Side-chain changes in a minibinder against an Acinetobacter LprI family protein

The starting design was an 86-residue minibinder that laid its first two helices against a largely helical surface of the target, an Acinetobacter protein of the LprI lysozyme inhibitor family. All structures and binding effects described here were computed, and none was measured.

Target sequence: MLTVSQFTFADESKFTKQFSICMDNSRGTTSEMLDCMGIETKYQDTRLNKAYKEVMVTLTAECKSQLQQVQRAWIKYRDTNCNFYADSLATLNSANCFMEITASRVALLQIGI

Starting binder sequence: NKKKIEAIIKVELEVMEAVSAMINTGDESAAELQKKAFSIVKTVVKVIKKSEDEDKETVYSKALEELEDKGFDEQVIALLKERMSQ

Modelled complex:
Amino acid sequence: MLTVSQFTFADESKFTKQFSICMDNSRGTTSEMLDCMGIETKYQDTRLNKAYKEVMVTLTAECKSQLQQVQRAWIKYRDTNCNFYADSLATLNSANCFMEITASRVALLQIGI
Amino acid sequence: NKKKIEAIIKVELEVMEAVSAMINTGDESAAELQKKAFSIVKTVVKVIKKSEDEDKETVYSKALEELEDKGFDEQVIALLKERMSQ
């Protein structure tokens, strides 16, 4: 069976146990699942900001400026890519997109820590 | 890992600059070009993460081969080859 997990380089455990419990308790309603994803995304944003700051302190002055530029572009890319789903029954896909892509960026920046 | 993250940042910047140069060719929106840019970056970063003690030229050559194998736009690949060899 082919699954998304065949690309497990992004480590499935990057989401919190609180997220898993929240989703299990949601009983399948869209509103409750969106709440779970929103909470997790906020947590991942916090992780992202921390990883960004920690990498920044390790970089040369030139690379600090470069990271700032690419991070701003990445934020715009995330918003564009994930808002593609937001206009229909794909609201859950949009929320999942924000959650997943943010966690993946954290993993990338953590290479520098 | 400091060298890897600095290499990743430079590749991201070079890809963004190469794709930005293509915006003036007119066919794709800025949003579509950004998606293309970060797809290219994702591919290159995967190769960099797998490299161990290989030199910069070998890692970049492998990354460019992977981009060609995946069928990315030849103009973007050619521009990246030029910028990465400097």
């Amino acid at each position: 069976m082919l699954t998304v997990s065949q690309f497990t380089f992004a480590d499935e455990s990057k989401f919190t146990k609180q997220f898993s419990i929240c989703m299990d308790n949601s009983r399948g309603t869209t509103s409750e699942m969106l709440d779970c994803m929103g909470i997790e995304t906020k947590y991942q944003d916090t992780r992202l900001n921390k990883a960004y700051k920690e990498v920044m302190v390790t970089l040369t002055a030139e690379c600090k400026s470069q990271l700032q530029q690419v991070q701003r572009a990445w934020i715009k890319y995330r918003d564009t890519n994930c808002n593609f789903y937001a206009d229909s029954l794909a609201t859950l896909n949009s929320a999942n997109c924000f959650m997943e892509i943010t966690a993946s960026r954290v993993a990338l920046l953590q290479i520098g820590i | 890992n400091k060298k890897k993250i600095e290499a990743i940042i430079k590749v991201e910047l070079e890809v963004m600059e190469a794709v930005s140069a293509m915006i003036n060719t007119g066919d794709e929106s800025a949003a579509e070009l950004q998606k293309k840019a970060f797809s290219i970056v994702k591919t290159v970063v995967k190769v960099i993460k797998k490299s161990e003690d290989e030199d910069k030229e070998t890692v970049y050559s492998k990354a460019l081969e992977e981009l060609e194998d995946k069928g990315f736009d030849e103009q973007v690949i050619a521009l990246l080859k030029e910028r990465m060899s400097q």

On binder helix 1, I5, E6, I8, I9, L13 and M16 covered target L59, C63, Q66, L67, V70, A73, L108 and G112, while E12 formed a salt bridge with target R105. On helix 2, F38 lay against target A73, W74 and Y77, with K35, V45 and K49 making further contacts. Each mutant carried changes to the binder alone and was compared with the incumbent, the best design up to that point.

L13Y replaced a helix 1 leucine that touched target Q66 and V70. The calculation favored this mutant, and it became the incumbent. The tyrosine rested on Q66, and binder I9 gained contact with target C63. A broad ring with a polar tip may suit the glutamine surface better than leucine does.

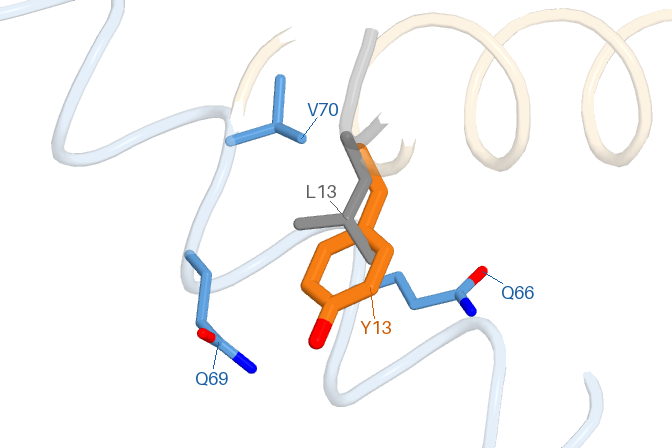
L13Y beside target Q66, Q69 and V70, with the old side chain gray, the new one orange and target residues blue. Throughout, dashed lines are the polar contacts of just the one model drawn; the description keeps to bonds found in a majority of the models.

I5L altered a helix 1 residue lying against target L108 and G112. Predicted binding was about the same, and the change was not kept. Leucine reached target V55, L109 and G112, while binder K35 lost target Y77. This nonpolar patch apparently accepted either isomer.

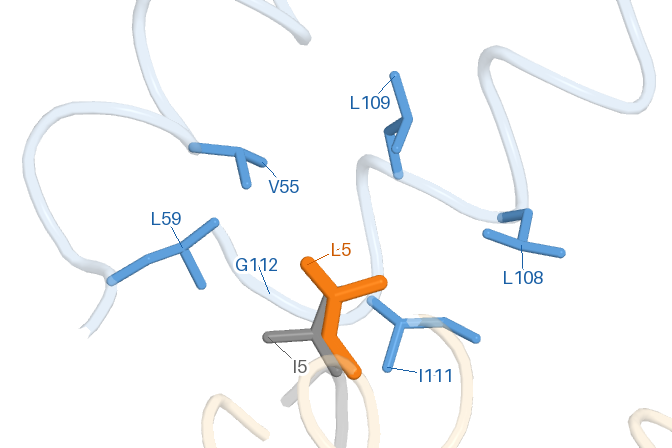
I5L among target V55, L59, L108, L109, I111 and G112.

M16I exchanged the helix 1 methionine that spanned target V70 and A73. The calculation showed no clear preference, so methionine stayed. The shorter isoleucine touched only V70, but binder Y13 also picked up V70, perhaps offsetting the loss.

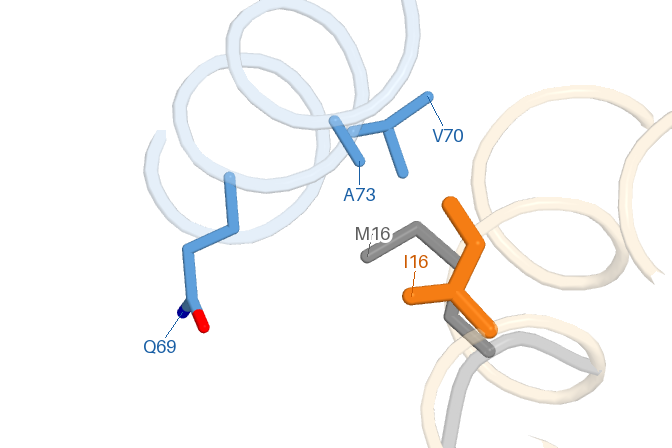
M16I near target Q69, V70 and A73.

E6N+Q34M changed a helix 1 glutamate resting on target L59 and C63 and a helix 2 glutamine resting on target K76. The pair was predicted to weaken binding and was dropped. N6 only grazed its former partners, M34 moved to target A73, and binder K2 lost its hydrogen bond to the backbone of target T58. Asparagine may have been too short, although the two changes were not separated.

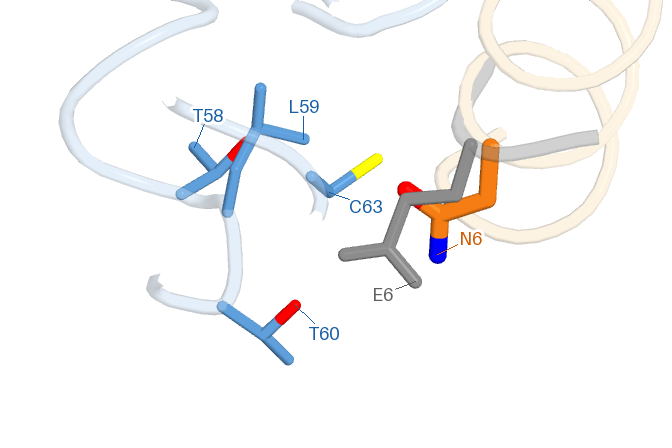
E6N with target T58, L59, T60 and C63.

N1A+I9K replaced the binder's first residue, whose backbone hydrogen-bonded to that of target I111, and an isoleucine nestled among target L59, C63, Q66 and L67. This mutant was strongly disfavored by the calculation. No reliable binding pose emerged. Burying a lysine charge in a mostly nonpolar site was the likelier cause, though N1A could not be excluded.

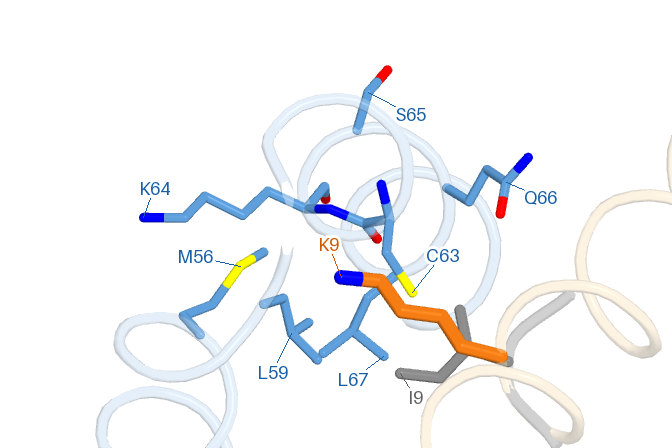
I9K laid onto the earlier design's pose, with target M56, L59, C63, K64, S65, Q66 and L67.

I5L+Y13F revisited the isoleucine on target L108 and G112 and removed the hydroxyl from the tyrosine on target Q66. The changes were expected neither to help nor to hurt, and the incumbent stood. L5 again reached target V55, L109 and G112, and F13 touched Q66 and V70. Since I5L alone had been neutral, the ring at position 13 probably mattered more than its hydroxyl.

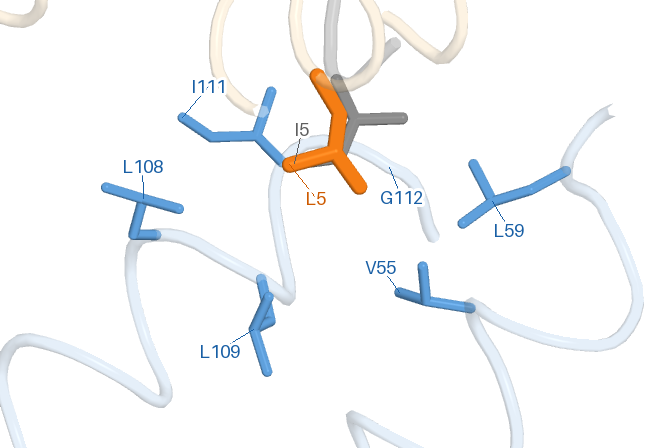
I5L, from the double mutant, with target V55, L59, L108, L109, I111 and G112.

E12M+Q34E removed the helix 1 glutamate that touched target V70 and paired with R105, and put an acid in place of the glutamine on target K76. Binding was predicted to weaken greatly. M12 met target V70 and L108 but could form no salt bridge, E34 only brushed K76 and Y77, and binder I5, I9 and M16 each lost contact area. The missing charge pair was a plausible cause, but Q34E may have contributed.

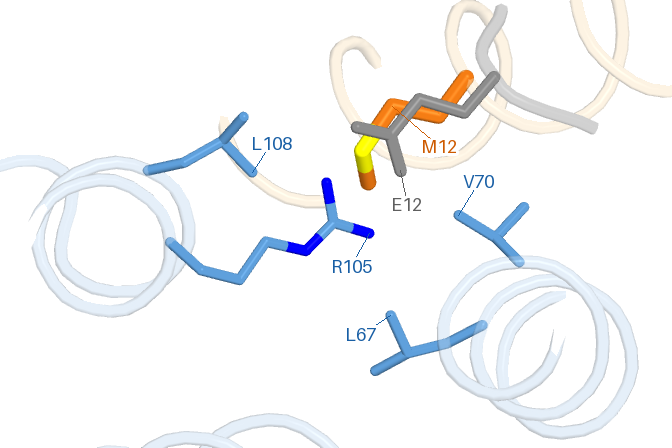
E12M near target L67, V70, R105 and L108.

I8L+I9M changed adjacent helix 1 isoleucines, the first against target L108 and the second among L59, C63, Q66 and L67. The calculation heavily disfavored the pair. The binder could not be placed with confidence. Both replacements were hydrophobic, suggesting that side-chain shape mattered at one or both positions.

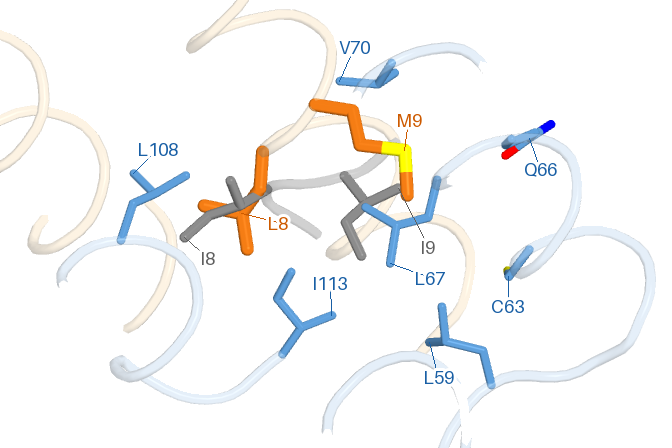
I9M and I8L with target L59, C63, Q66, L67, V70, L108 and I113.

K4Y+Y13D replaced a helix 1 lysine touching target I111 and the tyrosine on target Q66. Together they were expected to hurt binding badly. Y4 found no stable partner, D13 still met Q66, and binder M16 lost target V70. A small, charged aspartate was probably a poor substitute for a ring, though its effect was not isolated.

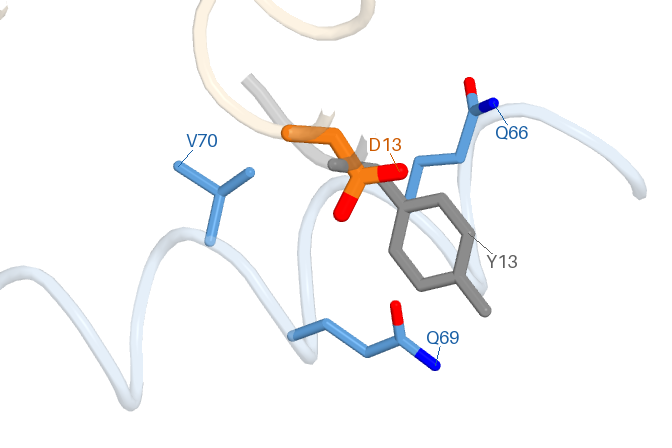
Y13D beside target Q66, Q69 and V70.

N1H+V45K altered the terminal residue bonded to target I111 and a helix 2 valine against target L108. A large loss of binding was predicted. The pose shifted, H1 scarcely reached I111, and binder K35 and F38 lost target Y77 and A73, respectively. K45 remained against L108, where a positive charge beside a leucine and near target R105 may have been unwelcome.

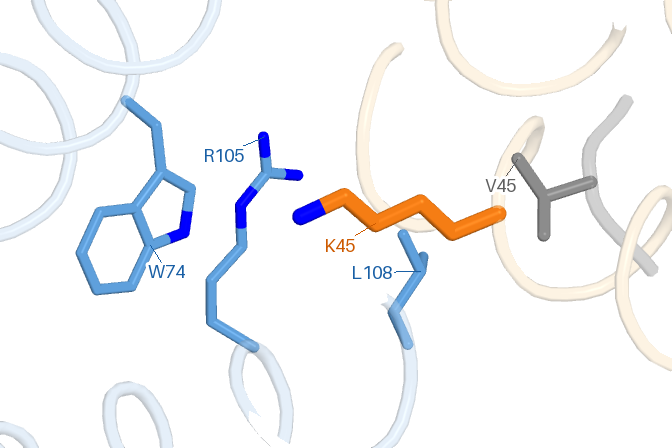
V45K near target W74, R105 and L108.

N1D+K2E made acidic the two terminal residues that hydrogen-bonded to the backbone at target I111 and T58. Predicted binding hardly moved, and neither change was adopted. Both new residues lacked steady contact with the target, suggesting that those hydrogen bonds had contributed little.

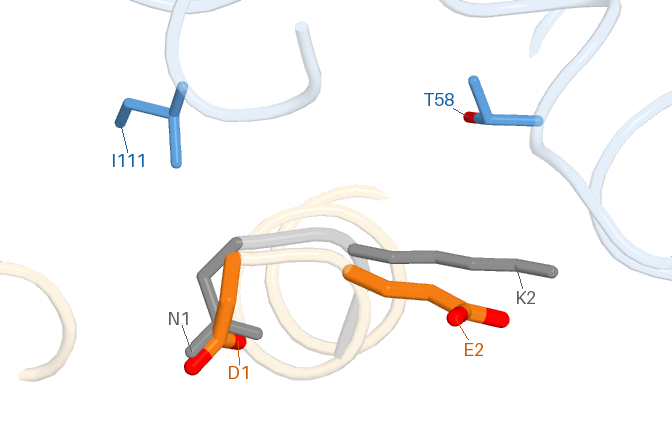
N1D and K2E with target T58 and I111.

N1E+I5Y again replaced the residue bonded to target I111, along with the isoleucine on target L108 and G112. This combination was strongly disfavored by the calculation. E1 had no lasting contact, and Y5 spread over target V55, L59, I111 and G112, while binder K2, K4 and E6 lost their hold on T58, I111 and L59. Because an acid at position 1 had been tolerated, the bulky tyrosine probably crowded its neighbors away.

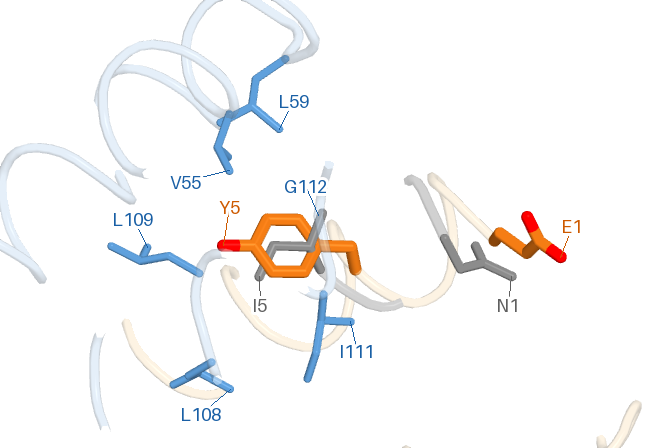
I5Y and N1E with target V55, L59, L108, L109, I111 and G112.

K2E+E12I changed the lysine bonded to target T58 and the glutamate that met target V70 and R105. The mutant was predicted to weaken binding sharply. It yielded no trustworthy pose. K2E had been harmless alongside N1D, which pointed to E12I and, as with E12M, to loss of the salt bridge.

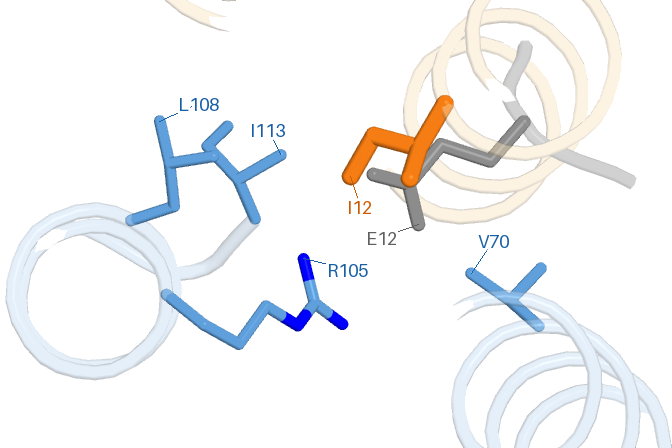
E12I near target V70, R105, L108 and I113.

K2L+Q34L put leucines in place of the lysine bonded to target T58 and the glutamine on target K76. These changes were expected to help, and both passed into the new incumbent. L2 lay against T58 and L34 against K76, although binder K4 and K35 lost target I111 and Y77. Leucine may have fitted the hydrocarbon stem of K76 well, but the gain could not be assigned to either change.

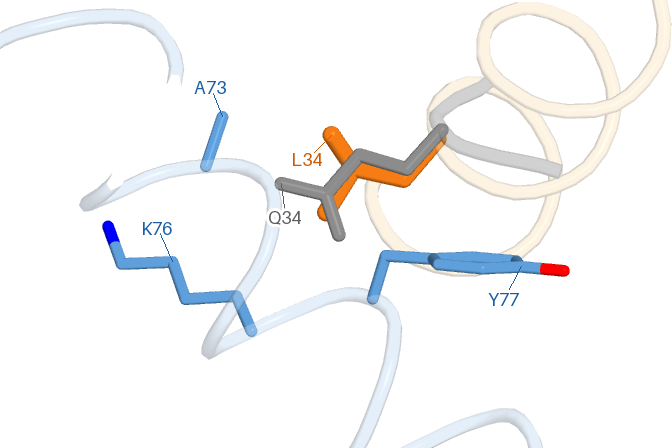
Q34L with target A73, K76 and Y77.

I5L+A31P changed the isoleucine, now against target I111 and G112, and a helix 2 alanine touching target T80. The calculation rated the mutant level with the incumbent, which was retained. L5 contacted target V55, L108, L109 and G112, and P31 stayed on T80. Binder S29 gained a hydrogen bond to target K76 while E6 lost one to the backbone of target T60, possibly an even trade.

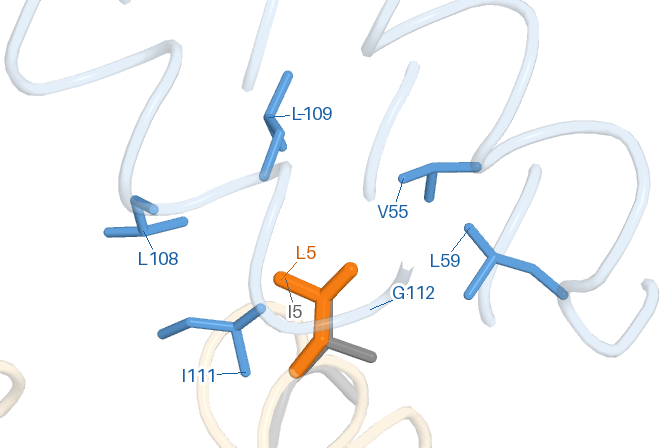
I5L, from the mutant also carrying A31P, with target V55, L59, L108, L109, I111 and G112.

K10R+A30E replaced a helix 1 lysine that skimmed target E62 and Q66 and a helix 2 alanine with no steady target contact. The pair was predicted to strengthen binding and was kept. R10 only grazed Q66, whereas E30 formed a salt bridge with target K76. That charge pair was the more evident explanation, though neither change was tested alone.

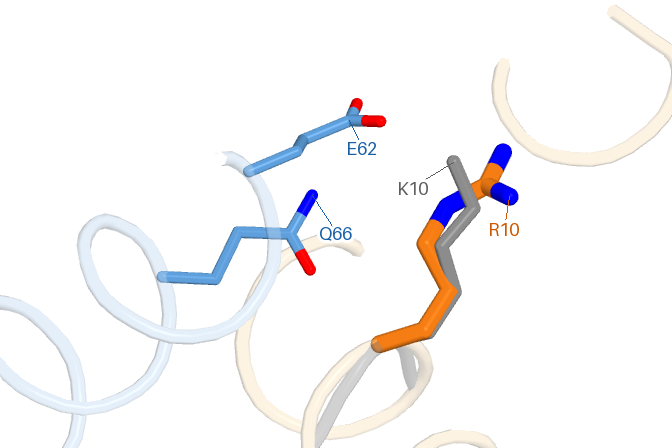
K10R beside target E62 and Q66.

The best design overall therefore carried K2L+K10R+L13Y+A30E+Q34L. It was strongly favored over the start by the calculation, and its interface was predicted with confidence.

Final binder sequence: NLKKIEAIIRVEYEVMEAVSAMINTGDESEAELLKKAFSIVKTVVKVIKKSEDEDKETVYSKALEELEDKGFDEQVIALLKERMSQ

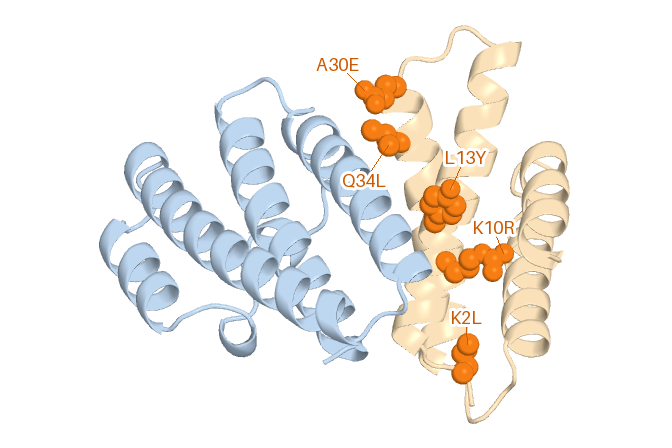
The final complex, with the target pale blue, the binder pale orange and side chains that differ from the start as orange spheres.

Overall, the predictions favored a closely fitted nonpolar interface supported by acids facing the target's basic residues. On binder helix 1, they favored keeping I8 against target L108 and I9 among L59, C63, Q66 and L67, with isoleucine or leucine at position 5 and an aromatic ring at position 13 over Q66 and V70. E6 remained beside target L59 and C63, and position 16 accepted methionine or isoleucine. The preferred design paired E12 with target R105 and E30 with target K76, and set L34 on K76 and Y77. Binder F38, against target A73, W74 and Y77, was never varied, and the terminal hydrogen bonds appeared dispensable.

The predictions argued against removing the acid at binder position 12, placing lysine at 9 or 45, shortening 6, enlarging 5 to tyrosine, putting aspartate at 13 or reshaping 8 and 9 together. Each of these cautions came from a double mutant, so the blame on any single change remained an inference.